The starting design is a nanobody (VHH) that sits against a nucleic acid-binding protein from Planctomycetota, or possibly one domain of it, using all three CDR loops.

Target: MIFVDTWAWIGMADDTDQYHAAVIKQHRKLLKKNRRYVTTDAVLGELIDYLYDATAEPQARAFIRGLLGKANAGTLQLVHISPEYFQRAWQMRQKYHDKPDISFVDFTSMVVMQDLGIVDVFTGDAHFKKVNLGFRLFP

Starting binder: QVQLAESGGGLVQPGGSLRLSCSASGGTDFKGYVGWYRQAPGKQRELVASINILRGNKTNYADSVKGRFTISRDNVEKRVYLEMNNLKPEDTAVYYCNADIFAEEYWGQGTQVTVSS

A model of the two together, with the target as the first chain:
Amino acid sequence: MIFVDTWAWIGMADDTDQYHAAVIKQHRKLLKKNRRYVTTDAVLGELIDYLYDATAEPQARAFIRGLLGKANAGTLQLVHISPEYFQRAWQMRQKYHDKPDISFVDFTSMVVMQDLGIVDVFTGDAHFKKVNLGFRLFP
Amino acid sequence: QVQLAESGGGLVQPGGSLRLSCSASGGTDFKGYVGWYRQAPGKQRELVASINILRGNKTNYADSVKGRFTISRDNVEKRVYLEMNNLKPEDTAVYYCNADIFAEEYWGQGTQVTVSS
């Protein structure tokens, strides 16, 4: 399994993104290796906000509907941030108070990754390296 | 190889203003995290302000600069700015741009800001 961060979803969804071609290439490579995608509702929330600001509404709507359809079909694992995940992320926020550049959403992603035993993350965001928890970044 | 470039530093009197600018080489646009850090002699590097472009241009500021400094992004020029108003002697430091680009962290060379009468 590989965790998919907002950075990677944007790269797939927005063909004007400077990394679109690189992200599509990595996406195809991961699919050929039968890598199952995992993401969270918090990550989707960030993606929705970005796409509705940066792309035409029908384009944003179609992409999000596609992801939710894959989640319903079980081909994308969509994890909801439970009260327990929220509290663990809050503990991590406090532990890494010296790294204010790491968002709370990133901490919720890290908690989900740790709980599911996932070390691989599809992202171009270096925050996952900065916590030194053995995450491996796939840009 | 991406390089970050800062500009806009200099000498200014207390109460004055400066605008710092950060850009990435090769026409690279900022997509995610960009932060301004500063380091005064004998002190540790500290975060001053940050913006996360992926998260709705969400900003964060150190308490010591809130209300005086503003971080912003210019999409057309592909730059991140730090507007520094009401500068104080304790703002004297080397200011560094920091950005995440394609899963790697980059730092600029730094630009000197000196606030002195």

Residues are numbered sequentially along each chain, not by an antibody scheme. The binder's CDR1 lies near target W7, D17 and Y19, and its CDR2 reaches the acidic target pair E46 and D106. CDR3 runs along target G124, with its glutamates meeting target K129 and K130.

All structures and binding outcomes here are computed, not measured. Each trial mutates the baseline, the best design so far, which changes only when a trial improves on it.

## Trial 1: positions 31 and 102

Can you tell me whether K31->R with F102->D improves or worsens binding?

Prediction: It worsens binding, and no reliable complex emerges. In the baseline, binder K31 forms a salt bridge with target D17 and hydrogen-bonds to the W7 backbone, while binder F102 rests against target W7, Y19, A22 and P139. Arginine keeps the charge, but aspartate puts an acid on a largely nonpolar patch. That looks the likelier problem, though this trial cannot separate them.

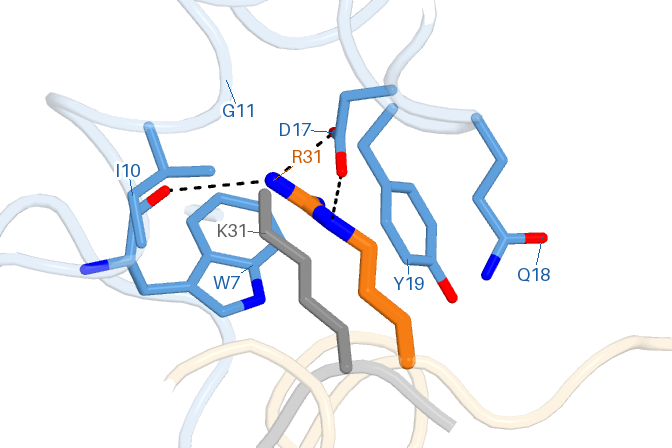
K31->R near target W7, D17 and Y19, with the old side chain gray, the new one orange and target residues blue. Each close-up shows one of several predicted models, with close polar atoms joined by dashes; the text counts only contacts that most of the models share.

## Trial 2: positions 28 and 55

Is the variant with T28->K and R55->G a gain, a loss or neutral for binding?

Prediction: A loss, with no dependable placement on the target. Binder T28 only grazes target Q18 and Y19, whereas binder R55 forms salt bridges with target E46 and D106 and hydrogen-bonds to S103. Glycine has no side chain to do this, which plausibly matters more.

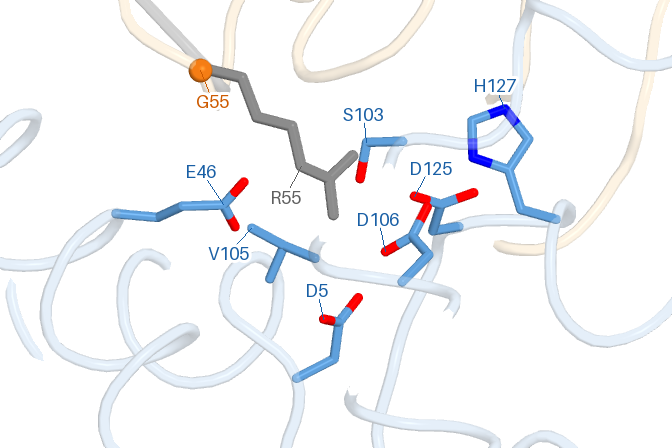
R55->G near target E46, S103 and D106.

## Trial 3: positions 33 and 55

Could you tell me whether Y33->R with R55->N improves affinity?

Prediction: No, expected affinity drops, and the binding mode is uncertain. Binder Y33 lies against target D101, which an arginine might in principle pair with. However, asparagine at 55 is short and neutral and cannot form the salt bridges to target E46 and D106. Either mutation could be responsible.

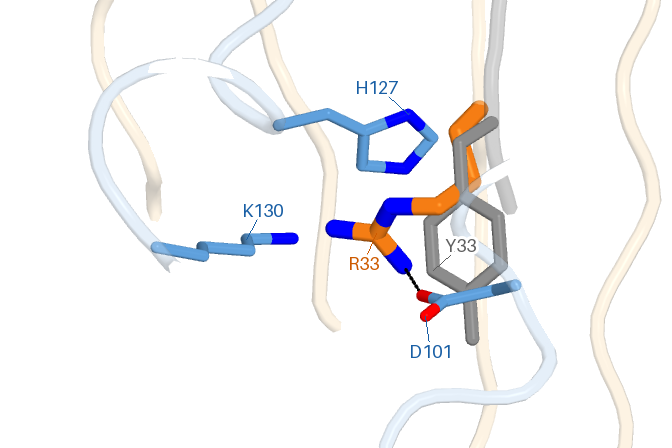
Y33->R near target D101, H127 and K130.

## Trial 4: positions 33 and 55

How does the variant with Y33->F and R55->K bind compared with the baseline?

Prediction: It binds more tightly and becomes the baseline. Without the hydroxyl, binder F33 keeps the contact with target D101 and adds H127. Binder K55 retains both salt bridges and the hydrogen bond to target S103, and also packs against E46. Lysine's smaller charged tip may suit this acidic site, but the gain belongs to the pair.

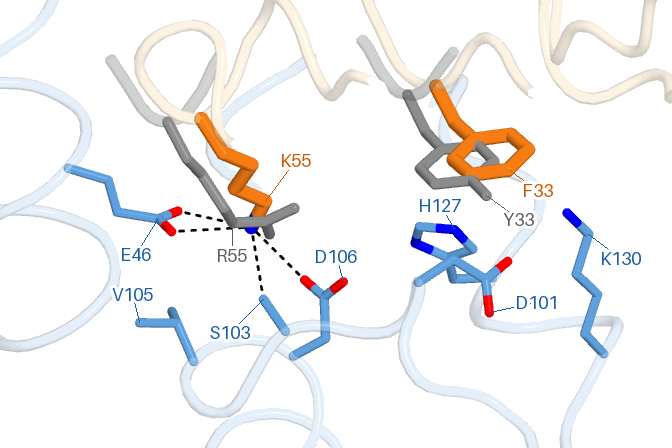
R55->K and Y33->F near target E46, D101, D106 and H127.

## Trial 5: positions 29 and 31

Would D29->Y with K31->L be a step backward?

Prediction: Yes, binding worsens sharply, leaving no trustworthy pose. Binder D29 hydrogen-bonds to target Q18 through its backbone, which tyrosine could still do. Leucine at 31 can form neither the salt bridge to target D17 nor the hydrogen bond to the W7 backbone. Losing these polar links may be costly, as may the added bulk at 29.

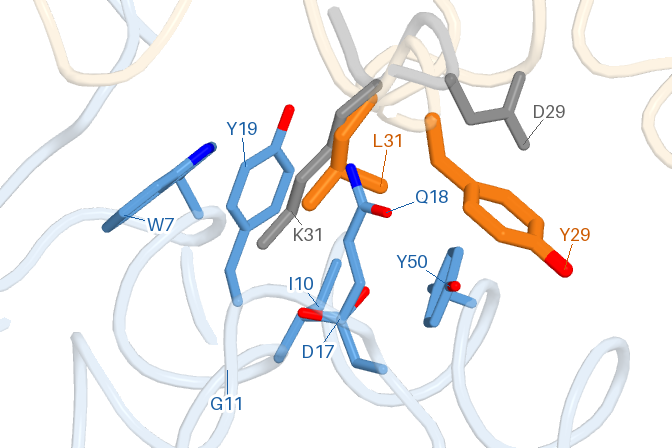
K31->L and D29->Y near target W7, D17, Q18 and Y19.

## Trial 6: position 100

Were the binder to carry D100->S, how would it fare?

Prediction: Likely better than the baseline, so S100 is carried forward. Binder D100 has a salt bridge to target K130 and a hydrogen bond to the A126 backbone, but sits close to the like-charged D125. Serine only brushes target residues 124 to 127, so relief from repulsion seems to outweigh the lost bonds. Elsewhere, binder L47 regains contact with target P100, and binder E105 comes near acidic target D101.

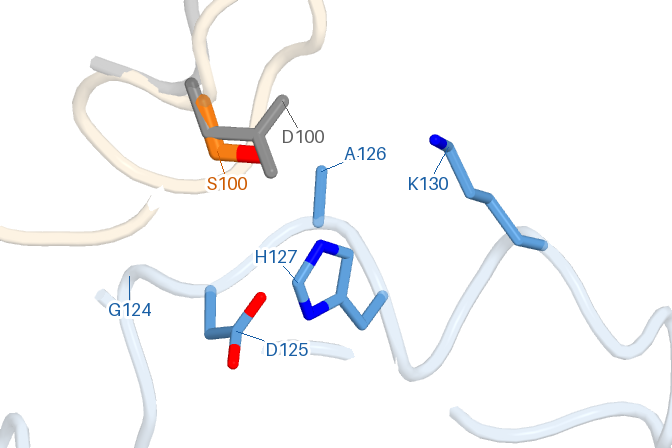
D100->S near target D125, A126 and K130.

## Trial 7: positions 102 and 105

Does F102->L with E105->D improve or worsen binding?

Prediction: It worsens binding. Binder L102 still touches target W7 and Y19 and gains a backbone hydrogen bond with G124, but no longer packs against A22 or P139. Binder D105 keeps the salt bridge to target K130 and is clear of D101. Thinner coverage of the nonpolar patch is the more apparent cost, though it is not isolated here.

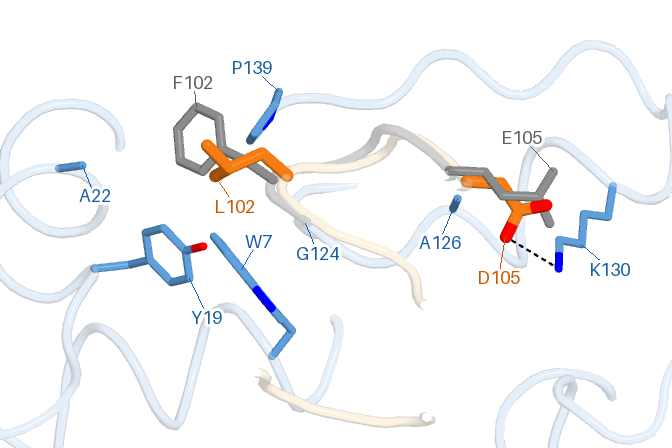
F102->L and E105->D near target W7, Y19, A22, K130 and P139.

## Trial 8: positions 98 and 103

Would you label N98->R with A103->L a gain, a loss or neutral?

Prediction: A large loss, without a credible docked structure. Binder A103 nestles against target G124, L137 and P139, its backbone hydrogen-bonding to G124 and K129. Leucine may crowd that close fit. Binder N98 just reaches target K130, so arginine there could also bring like charges together.

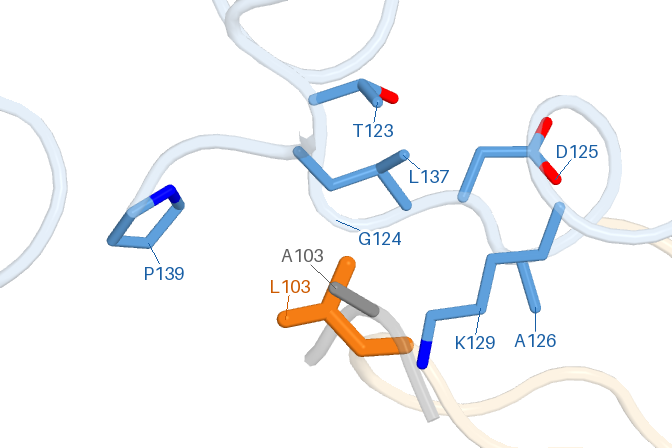
A103->L near target G124, K129, L137 and P139.

## Trial 9: positions 33 and 102

Could you say whether F33->Y with F102->D improves affinity?

Prediction: No, expected affinity falls steeply, and the complex cannot be modelled reliably. Tyrosine restores a hydroxyl to the binder ring that contacts target D101 and H127. The starting design accommodates that, so suspicion falls on aspartate replacing the ring against target W7, Y19, A22 and P139.

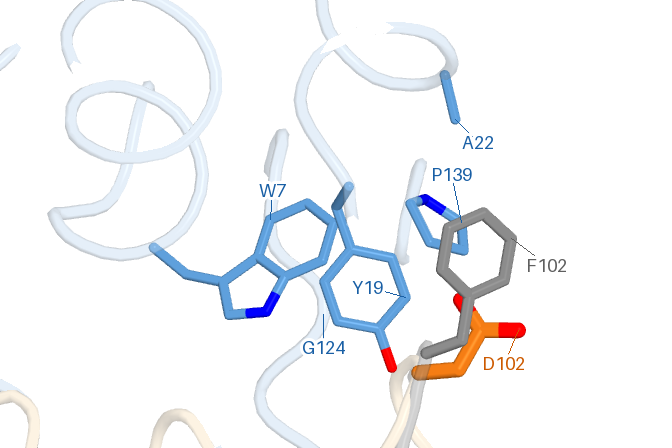
F102->D near target W7, Y19, A22 and P139.

## Trial 10: position 102

How does the F102->I variant bind compared with the baseline?

Prediction: It binds much more weakly. Binder I102 keeps target Y19 but loses W7, A22 and P139, and neighbouring binder A103 also loses P139. A new hydrogen bond from binder S100 to the target A126 backbone does not compensate. Isoleucine is hydrophobic too, so the patch apparently needs the reach and flat shape of a ring.

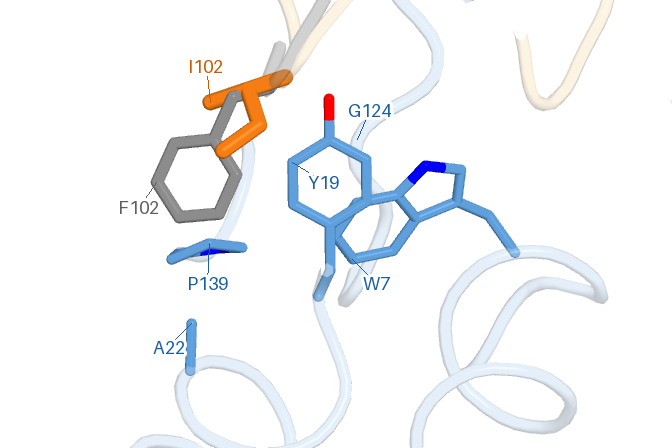
F102->I near target W7, Y19, A22 and P139.

## Trial 11: positions 30 and 103

Would F30->L with A103->V be a step backward?

Prediction: Yes, binding worsens. Binder V103 keeps all of alanine's contacts, and position 30 gives up only a faint touch on target Q18. Binder K31 loses its hydrogen bond to the target W7 backbone and its packing against W7 and D17, while binder S100 gains a bond to the target A126 backbone. CDR1 may have shifted, but the mutated residues' own contacts do not explain the result.

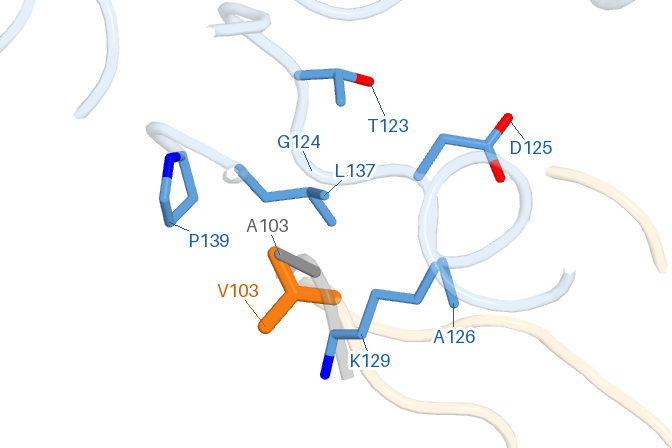
A103->V near target G124, K129, L137 and P139.

## Trial 12: positions 29 and 102

Were the binder to carry D29->G and F102->R, how would it fare?

Prediction: Likely far worse than the baseline. Binder G29 preserves the backbone hydrogen bond to target Q18. Binder R102 loses target W7 and only skims Y19, A22, G124 and P139. A flexible, charged side chain seems a poor substitute for the ring, although glycine could also loosen CDR1.

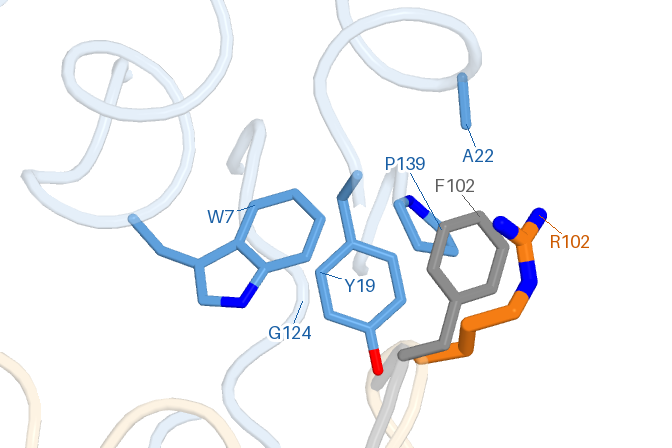
F102->R near target W7, Y19, A22 and P139.

## Trial 13: positions 33 and 55

Can you tell me whether F33->Q with K55->Y improves or worsens binding?

Prediction: It worsens binding greatly, and no convincing pose remains. Glutamine removes the binder ring lying against target D101 and H127. Tyrosine puts a bulky, neutral group where binder K55 pairs with target E46 and D106. Every uncharged replacement at 55 so far has fared poorly, though always alongside another mutation.

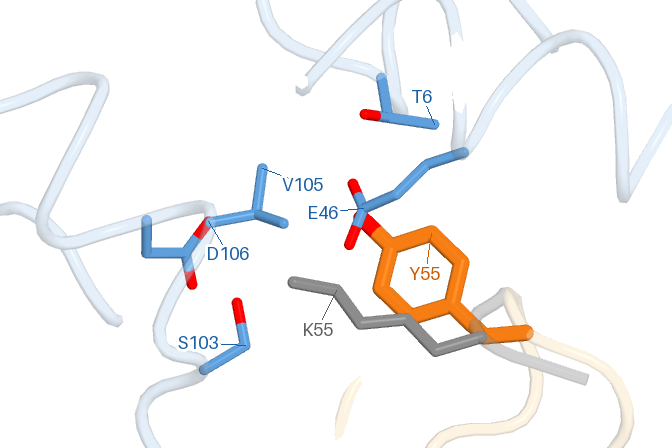
K55->Y near target E46, S103 and D106.

## Trial 14: position 102

Is F102->D on its own a gain, a loss or neutral?

Prediction: A large loss. Binder D102 touches and hydrogen-bonds to target Y19 but gives up W7, A22 and P139, and binder A103 loses P139 too. A polar bond apparently cannot replace broad nonpolar packing. This mutation alone is enough for a drop as large as that in trial 9.

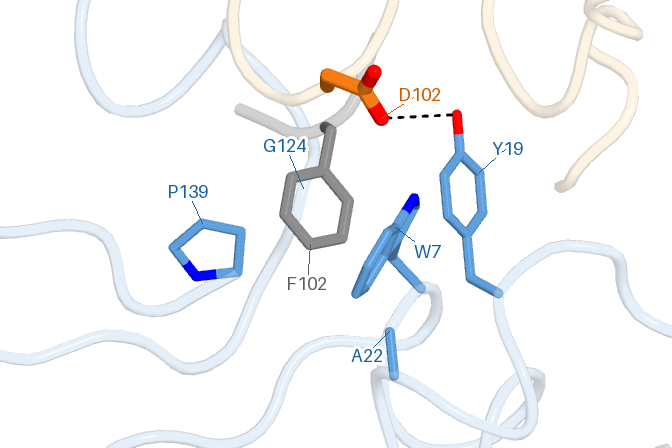
F102->D near target W7, Y19, A22 and P139.

## Trial 15: positions 98 and 101

Could you tell me whether N98->W with I101->Q improves affinity?

Prediction: No, expected affinity drops sharply, with no well-defined complex. Binder N98 has only marginal contact with target K130, as does binder I101 with target Y19 and G124. Such light contacts do not explain the loss; the mutations may instead disturb the shape of CDR3.

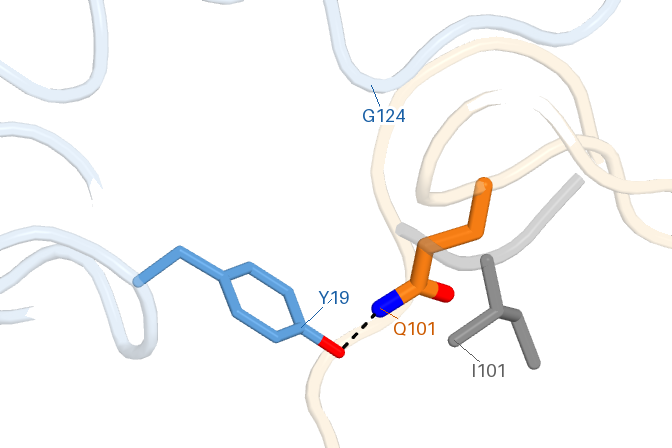
I101->Q near target Y19 and G124.

## Trial 16: positions 54 and 57

How does the variant with L54->Y and N57->G bind compared with the baseline?

Prediction: It binds more tightly, and both mutations enter the baseline. Binder Y54 keeps leucine's contacts with target W7 and I10, extends to Y50 and D17, and hydrogen-bonds to D17. Binder K31 trades its target W7 contacts and D17 packing for a hydrogen bond to target Y50. Binder D29 now packs against target Q18, and binder S100 bonds to the target A126 backbone.

Tyrosine seems well matched to a nonpolar surface with an acidic edge. Position 57 makes no lasting target contact before or after, but glycine could contribute through loop shape.

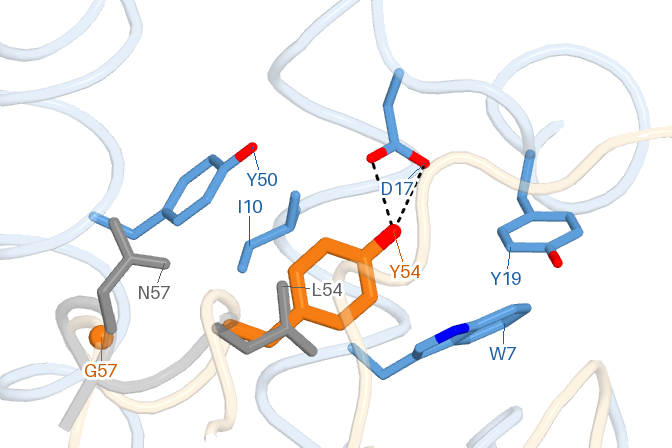
L54->Y and N57->G near target W7, I10, D17 and Y50.

## Trial 17: positions 33 and 54

Would F33->Y with Y54->L be a step backward?

Prediction: Yes, binding worsens. Binder L54 touches target W7, I10 and Y50 but loses D17. Binder K31 returns to its earlier contacts and releases target Y50, and binder D29 stops packing against target Q18. Binder Y33 keeps target D101 and adds H127. With G57 still present, this supports a role for Y54, though the hydroxyl at 33 may share the blame.

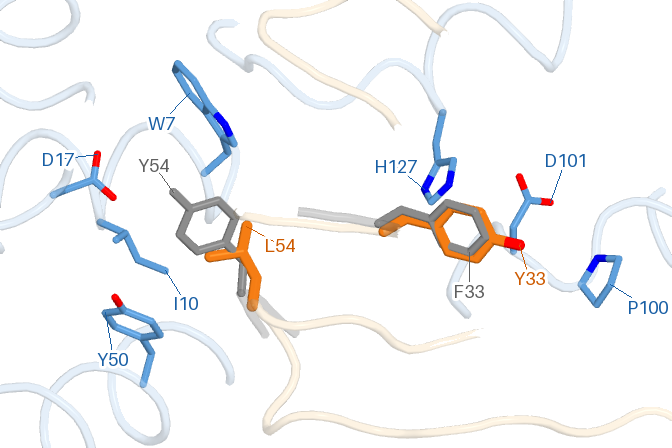
Y54->L and F33->Y near target W7, D17, Y50 and D101.

## Trial 18: position 55

Were the binder to carry K55->R, how would it fare?

Prediction: Likely far worse than the baseline. Binder R55 pairs with target E46 and hydrogen-bonds to S103, but loses the D106 salt bridge and the packing against E46. Hydrogen bonds from binder Y54 to target D17 and from binder K31 to target Y50 also disappear. Arginine reaches both acids in the starting design, so its bulkier tip probably fits poorly in this particular baseline.

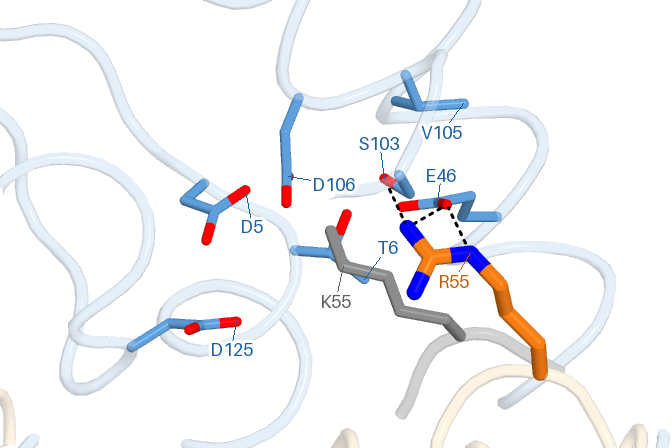
K55->R near target E46, S103 and D106.

## The best design

The best design comes from trial 16 and carries Y33->F, L54->Y, R55->K, N57->G and D100->S. It is predicted to bind far better than the start, with moderate confidence in the modelled interface.

Final binder: QVQLAESGGGLVQPGGSLRLSCSASGGTDFKGFVGWYRQAPGKQRELVASINIYKGGKTNYADSVKGRFTISRDNVEKRVYLEMNNLKPEDTAVYYCNASIFAEEYWGQGTQVTVSS

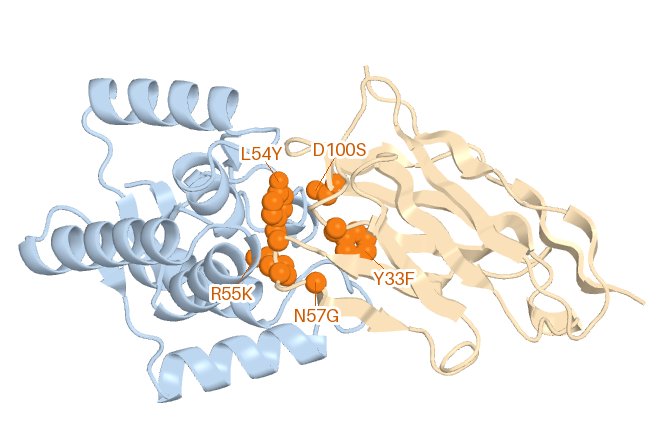
The whole final complex, with the target pale blue, the binder pale orange and side chains that differ from the start as orange spheres.

## What this target wants

The predictions most clearly favor phenylalanine at binder position 102, spanning target W7, Y19, A22 and P139. Aliphatic and charged replacements all fare worse. They also favor lysine at binder 55, between target E46 and D106, where even arginine is costly in the best design. At binder 100, serine is preferred to an acid beside target D125.

Paired mutations give more tentative support to binder Y54, reaching from target W7 and I10 to D17, to binder F33 against target D101, and to keeping binder K31. The same holds for a small alanine at binder 103, whose backbone bonds to target G124 and K129. Binder E104 and E105 supply salt bridges to target K129 and K130, though neither is tested alone.

The predictions argue against removing the ring at binder 102 or the charge at 55, and suggest caution with added bulk at 98 and 103.